Scientist: The target is a PBS lyase HEAT domain repeat-containing protein from Methanomicrobiales, possibly just one domain of it. The site is a helical surface mixing nonpolar and charged side chains.

Target: MATLDDIDTLRDDRDIDGLIRALDDTDEHVRAQAALSLGTIADPKAREPLDRMRNEDPSPSAREAAGTAYKWLVGRLQEVEVSRRPGTPPNR

Starting minibinder: KSIEEWRKIAEERGDLFLALMLDVLISIIDFLERAKKGELSKIWHRYYLDFFKSAYEYIKERAGEEYEELLEDIKAALEEFEAVN

Predicted structure:
Amino acid sequence: MATLDDIDTLRDDRDIDGLIRALDDTDEHVRAQAALSLGTIADPKAREPLDRMRNEDPSPSAREAAGTAYKWLVGRLQEVEVSRRPGTPPNR
Amino acid sequence: KSIEEWRKIAEERGDLFLALMLDVLISIIDFLERAKKGELSKIWHRYYLDFFKSAYEYIKERAGEEYEELLEDIKAALEEFEAVN
């Protein structure tokens, strides 16, 4: 079980695997904070866990947080991919 | 200008990634407004405010000079929520 202060530490350390594990915490506040932290970091590892959480989490507020984080992460990943891929078609 | 108006402007200019990012900011602002009205605990306000700050910095780093007014409008919204009691 993670505390809210534990999530702040994981975010500051950029511990992606730790934050993904926190998406399974029993406390909806811990799950939501982890989801938003993963969105802030925007690491590709978080895409599938956030997509699952935004659809399946039992808490409406946690689903909303995951949805917000997911949209941001996907947007950032798409922008980085286009910028870094020489010769990639504009319609990726 | 509102963030919604800016989203429409970005979309019309074909700046689709910026439009997506602004759409996310609109969702964050909506959540912060509900938290301010007491519909959610203050701890949720902190989570979304931290996210808003990170989003602002990202947009600031990537937006060109043609979006300087947008950045001022985003910053003003952020400052309004930071003043929450």

Colleague: The structures and binding effects we discuss may be plausible, but all are computed, not measured.

Scientist: The first step changes the binder by Y48V and R62K. What happens?

Colleague: Predicted affinity falls sharply. Binder Tyr48 lies against target Leu36 and Ala65 and hydrogen-bonds to the Ala65 backbone, whereas valine only grazes Leu36. Lysine keeps the salt bridge to target Glu79, so I suspect the tyrosine loss, though neither change is isolated.

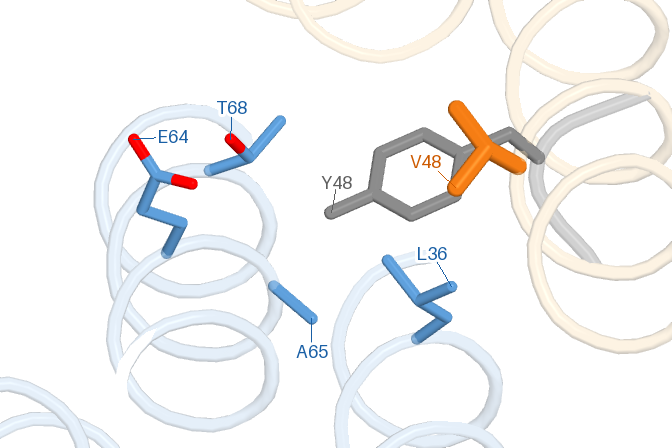
Y48V near target Leu36 and Ala65, with the old side chain gray, the new orange and target residues blue. Only one of the repeated predictions is pictured each time, with dashes for its possible hydrogen bonds; some don't hold up in repeat predictions, and the text doesn't count them.

Scientist: What about F51R with R62I?

Colleague: That is predicted to bind far worse, and the binder cannot be placed reliably. Its Phe51 normally meets target Leu36, Gly39, Thr40, Thr68 and Trp72. Burying a charge there is probably costly, and isoleucine cannot form a salt bridge with target Glu79.

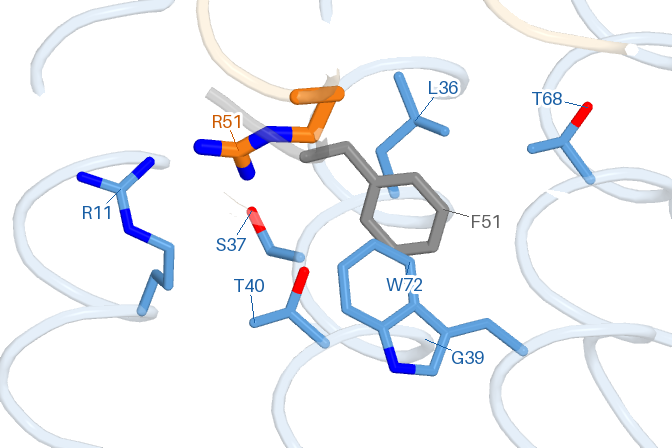
F51R among target Leu36, Thr40, Thr68 and Trp72.

Scientist: And Y47L alone, in helix 3?

Colleague: Predicted binding is improved, making this the parent sequence for the next step. Tyrosine touches target Leu4, His29 and Gln33, while leucine keeps only Gln33. The contacts don't explain the gain, though a smaller nonpolar side chain may fit more easily.

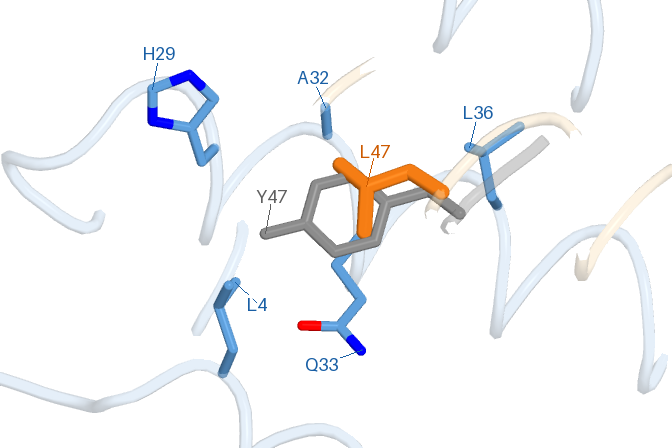
Y47L beside target Leu4, His29 and Gln33.

Scientist: Next come S27D, W44H, A55P and R62K together.

Colleague: They underperform badly in silico. Binder Asp27 gains a salt bridge to target Lys71, but Lys62 loses the one to target Glu79. Histidine keeps tryptophan's contacts with target His29 and Ser61, dropping Glu28, Ala32 and Ala62. Proline still touches target Trp72 but may distort helix 3. No single change can be blamed.

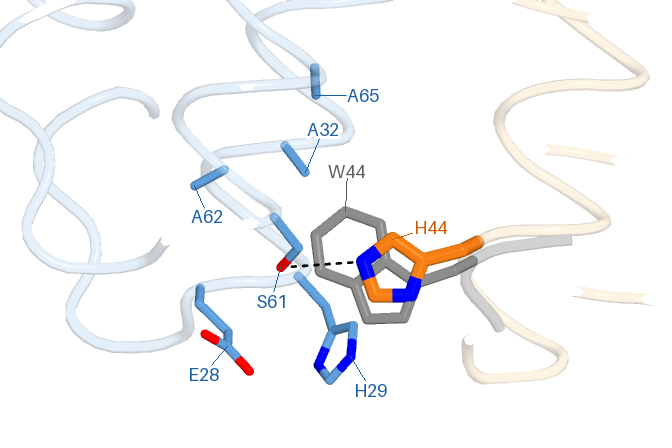
W44H near target His29, Ala32 and Ser61.

Scientist: How does I59V fare?

Colleague: Predicted binding is essentially unchanged, so the parent sequence stays. The shorter valine nearly loses touch with target Trp72, suggesting that this helix 3 contact contributes little.

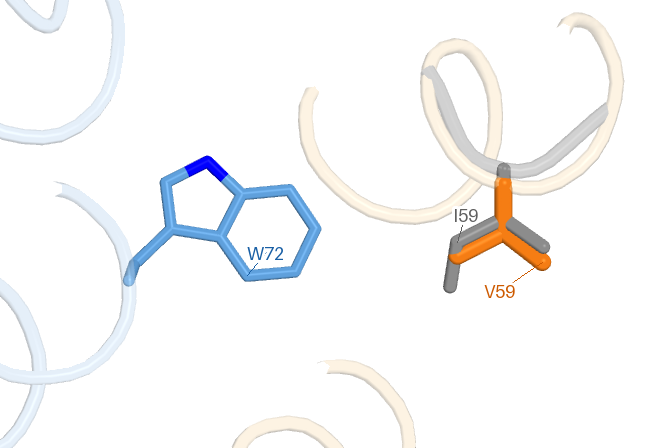
I59V beside target Trp72.

Scientist: What do V24N, R34K, W44F and K60E do?

Colleague: Predicted binding is greatly reduced. Asparagine still meets target Lys71 and Trp72, but may bury a polar amide. Phenylalanine covers less surface than tryptophan and loses the hydrogen bond to target His29. Either could matter. Binder Lys34 preserves the salt bridge to target Glu64, and position 60 stays off the interface.

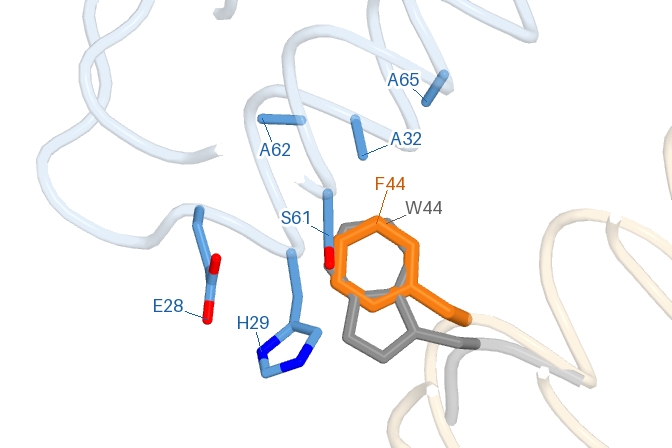
W44F among target Glu28, His29 and Ser61.

Scientist: And L47T?

Colleague: It is predicted to bind worse. Threonine touches target Leu36 as well as Gln33, but binder Trp44 and Tyr48 lose their hydrogen bonds to the target. A polar, beta-branched residue, less suited to a helix, may unsettle these neighbors.

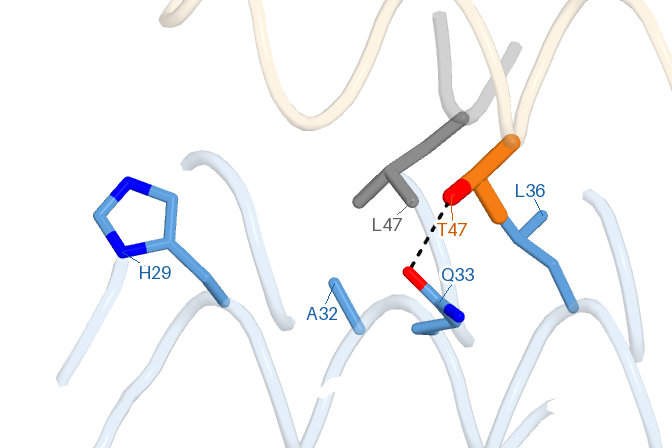
L47T beside target Gln33 and Leu36.

Scientist: What about E66D, in a binder loop?

Colleague: Predicted affinity holds about level, and the change is not kept. Both side chains are acidic, and neither consistently reaches the target.

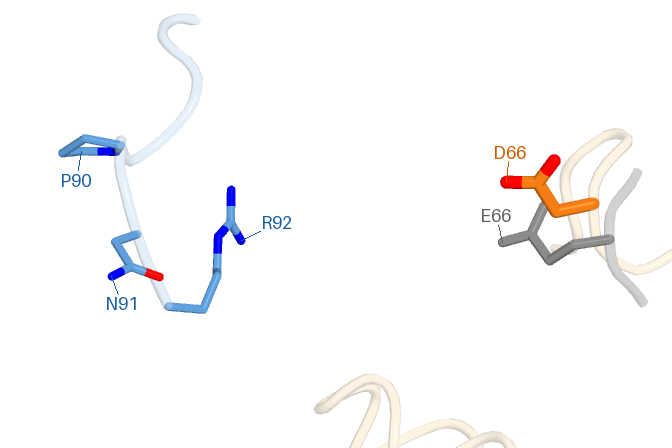
E66D with target Pro90, Asn91 and Arg92.

Scientist: Suppose the step combines F17P, M21R, F51L and A63T.

Colleague: Predicted affinity falls. Binder Phe17 spans target Gln78, Glu79 and Val82, while proline reaches only Glu79. Leucine merely brushes the patch that binder Phe51 fills. Arginine adds a salt bridge to target Glu79, and loop position 63 stays clear. Losing the aromatic surfaces may outweigh the new charge pair.

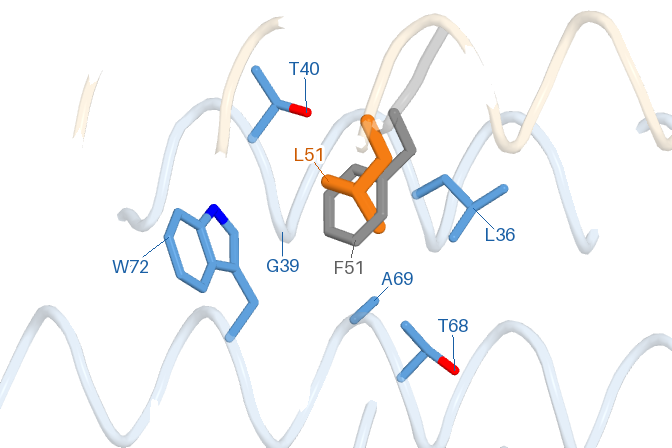
F51L among target Leu36, Thr68 and Trp72.

Scientist: How about W44F with A55L?

Colleague: The pair underperforms in silico. Leucine touches target Trp72, as alanine does. Phenylalanine lacks tryptophan's ring NH, and loses both the hydrogen bond to target His29 and the contact with Ala62. That is a possible cause, though binder Ser41 picks up a bond to the same histidine.

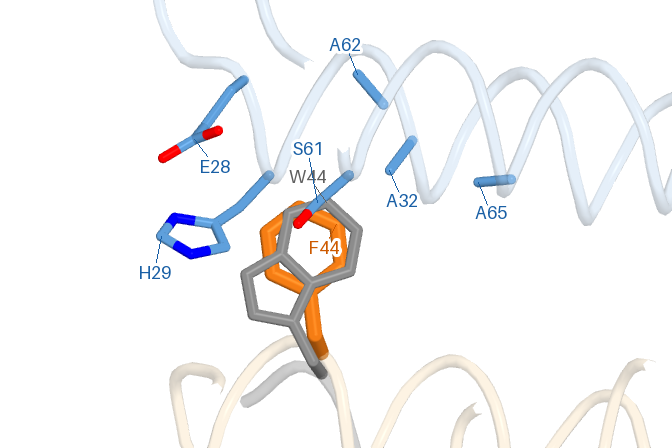
W44F near target His29, Ser61 and Ala62.

Scientist: What does V24L do in helix 2?

Colleague: Predicted binding is reduced. Both residues rest against target Lys71 and Trp72, so the contacts offer no clear reason. Perhaps the space suits valine's compact shape.

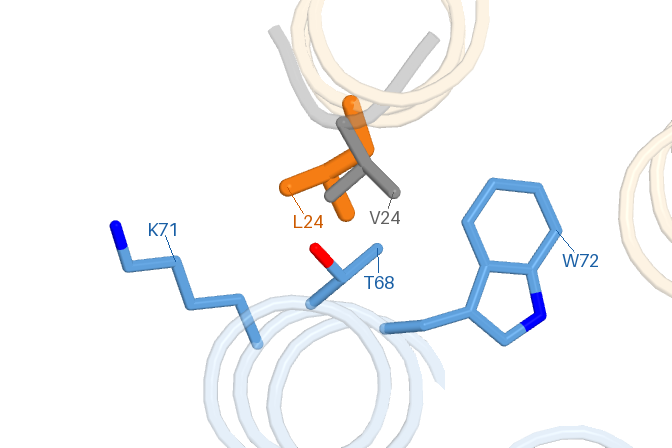
V24L beside target Thr68, Lys71 and Trp72.

Scientist: And W44T by itself?

Colleague: Predicted affinity falls steeply. Tryptophan spreads across target Glu28, His29, Ala32, Ser61 and Ala62, while threonine only skims His29. A small, beta-branched side chain seems a poor substitute for a ring here.

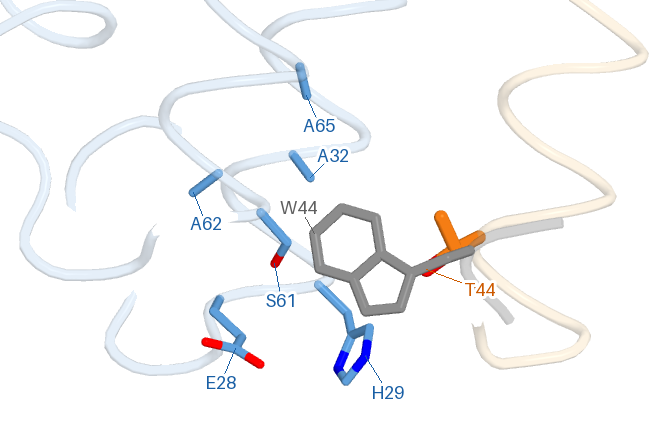
W44T among target Glu28, His29, Ala32 and Ser61.

Scientist: What follows from F31I and I43V?

Colleague: Predicted affinity rises, and both enter the parent sequence. Binder position 31 still touches target Glu64, and position 43 target His29, while binder Ile28 regains contact with target Thr68. Smaller side chains may let the helices settle better, but I can't divide the credit.

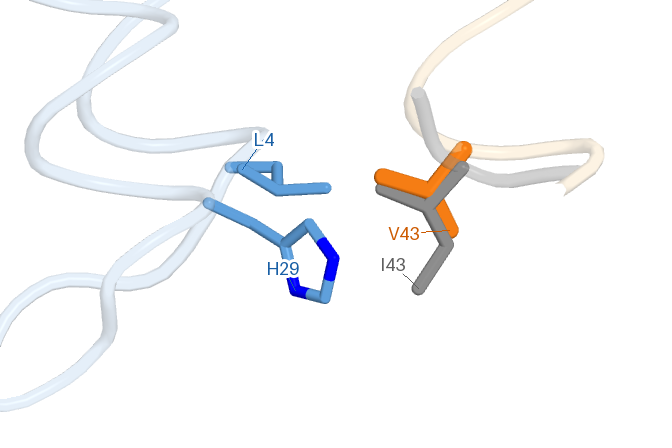
I43V near target Leu4 and His29.

Scientist: Now take D15F, F17D, R34V and L47M.

Colleague: That combination is predicted to bind worse. Valine removes the salt bridge to target Glu64, and aspartate brings a negative charge near target Glu79 while making little contact. Methionine extends beyond target Gln33 to Leu4, His29 and Ala32, apparently without compensating. Binder loop position 15 remains outside the interface.

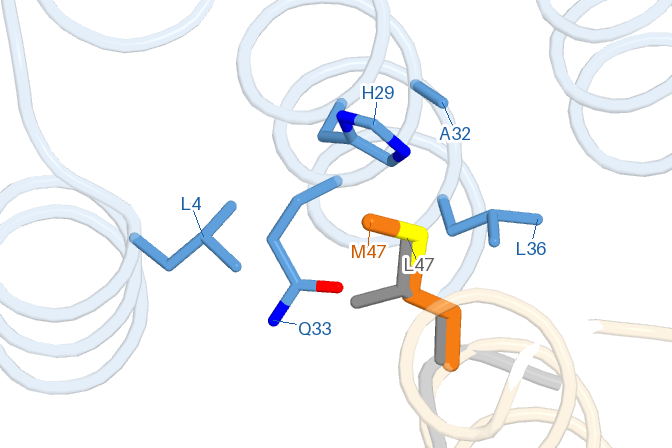
L47M among target Leu4, His29, Ala32 and Gln33.

Scientist: What about S54Y with Y58Q?

Colleague: Predicted binding is roughly unchanged, and neither is kept. The new tyrosine hydrogen-bonds to target Trp72 and the Thr40 backbone. Glutamine keeps a hydrogen bond to target Arg76 but loses the one to Glu79. Gains and losses along helix 3 may cancel.

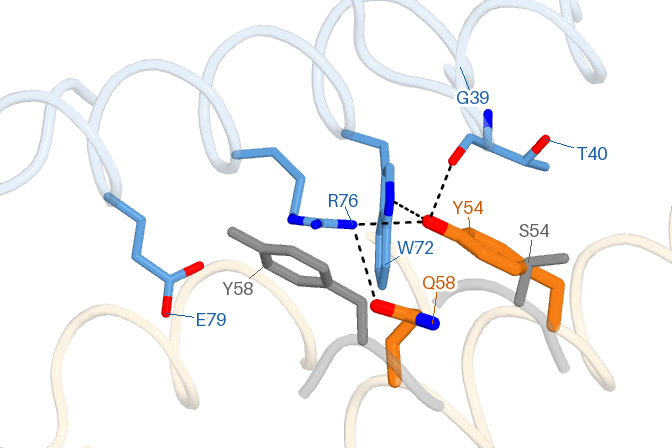
Y58Q and S54Y near target Thr40, Trp72, Arg76 and Glu79.

Scientist: And L25A, V43I, D50E and A83S?

Colleague: They perform about as well as the parent sequence in silico, so it stands. Isoleucine adds contact with target Leu4. Glutamate pairs with target Arg11 but also approaches Asp8, so repulsion may offset attraction. Binder positions 25 and 83 don't engage the target.

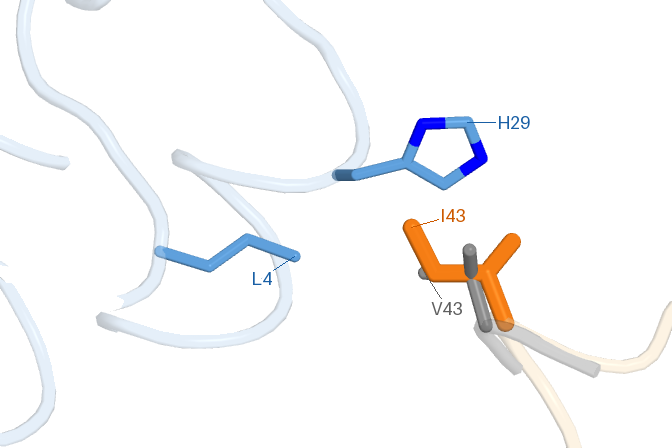
V43I beside target Leu4 and His29.

Scientist: How do M21H, I28V, I29V and A55L fare?

Colleague: They outperform the parent sequence in silico, and all carry forward. Where methionine leans on target Trp72 and Gly75, histidine hydrogen-bonds to Trp72 and Glu79 and touches Arg76. Binder Leu55 keeps contact with target Trp72, Val28 eases away from target Thr68, and Val29 stays off the interface. Histidine's ability to donate and accept hydrogen bonds may help, but its effect isn't isolated.

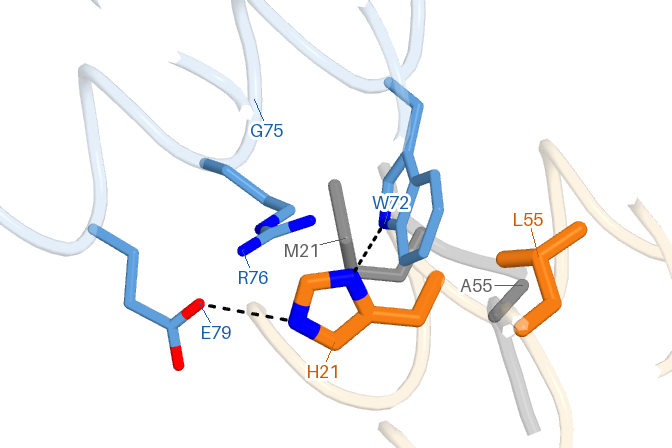
M21H and A55L around target Trp72, Arg76 and Glu79.

Scientist: What does W44H do on its own?

Colleague: Predicted binding is about unchanged, and tryptophan stays. Histidine retains only the contact with target Ser61, while binder Leu47 gains target Ala32. The contacts don't explain this tolerance. Perhaps a ring with an NH suffices, which would fit the poorer predictions for threonine and the phenylalanine combinations. It also suggests that the earlier W44H combination suffers from its other changes, although the parent sequence differs.

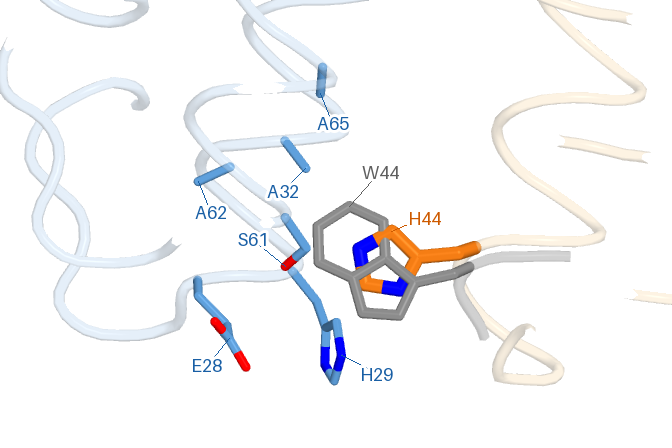
W44H among target His29, Ala32 and Ser61.

Scientist: Which design comes out best overall?

Colleague: The one carrying M21H, I28V, I29V, F31I, I43V, Y47L and A55L. It is predicted to bind far better than the start, with a confidently modelled interface.

Final sequence: KSIEEWRKIAEERGDLFLALHLDVLISVVDILERAKKGELSKVWHRLYLDFFKSLYEYIKERAGEEYEELLEDIKAALEEFEAVN

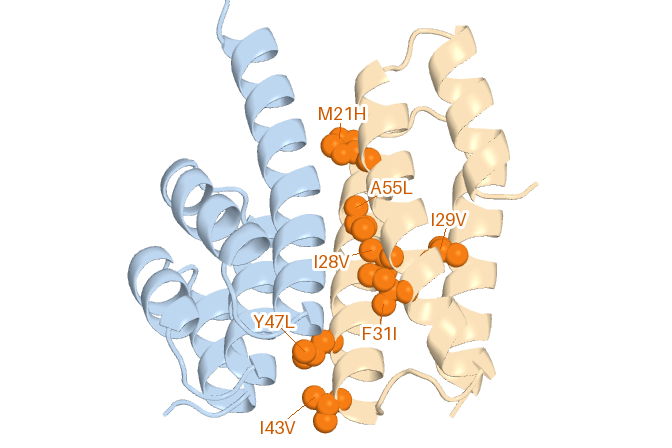
The final complex, with the target pale blue, the binder pale orange and side chains that differ from the start as orange spheres.

Scientist: So what does this target want from a binder?

Colleague: On binder helix 3, the predictions favor tryptophan or histidine at 44, near target Ser61, and leucine at 47, against target Gln33. They also favor keeping aromatic Tyr48 and Phe51 over target Leu36, though that evidence comes from combined changes.

Around target Trp72, the favored binder has compact Val24, hydrogen-bonding His21, Leu55 and Tyr58. Farther out, it keeps Phe17 against target Glu79 and Val82, pairs Arg34 with target Glu64, and uses modest nonpolar residues at 31 and 43.

The predictions argue against threonine at binder positions 44 or 47 and leucine at 24. Less directly, they discourage a charge at 51 and proline in the contacting helices. Extra contacts alone do not reliably raise predicted affinity.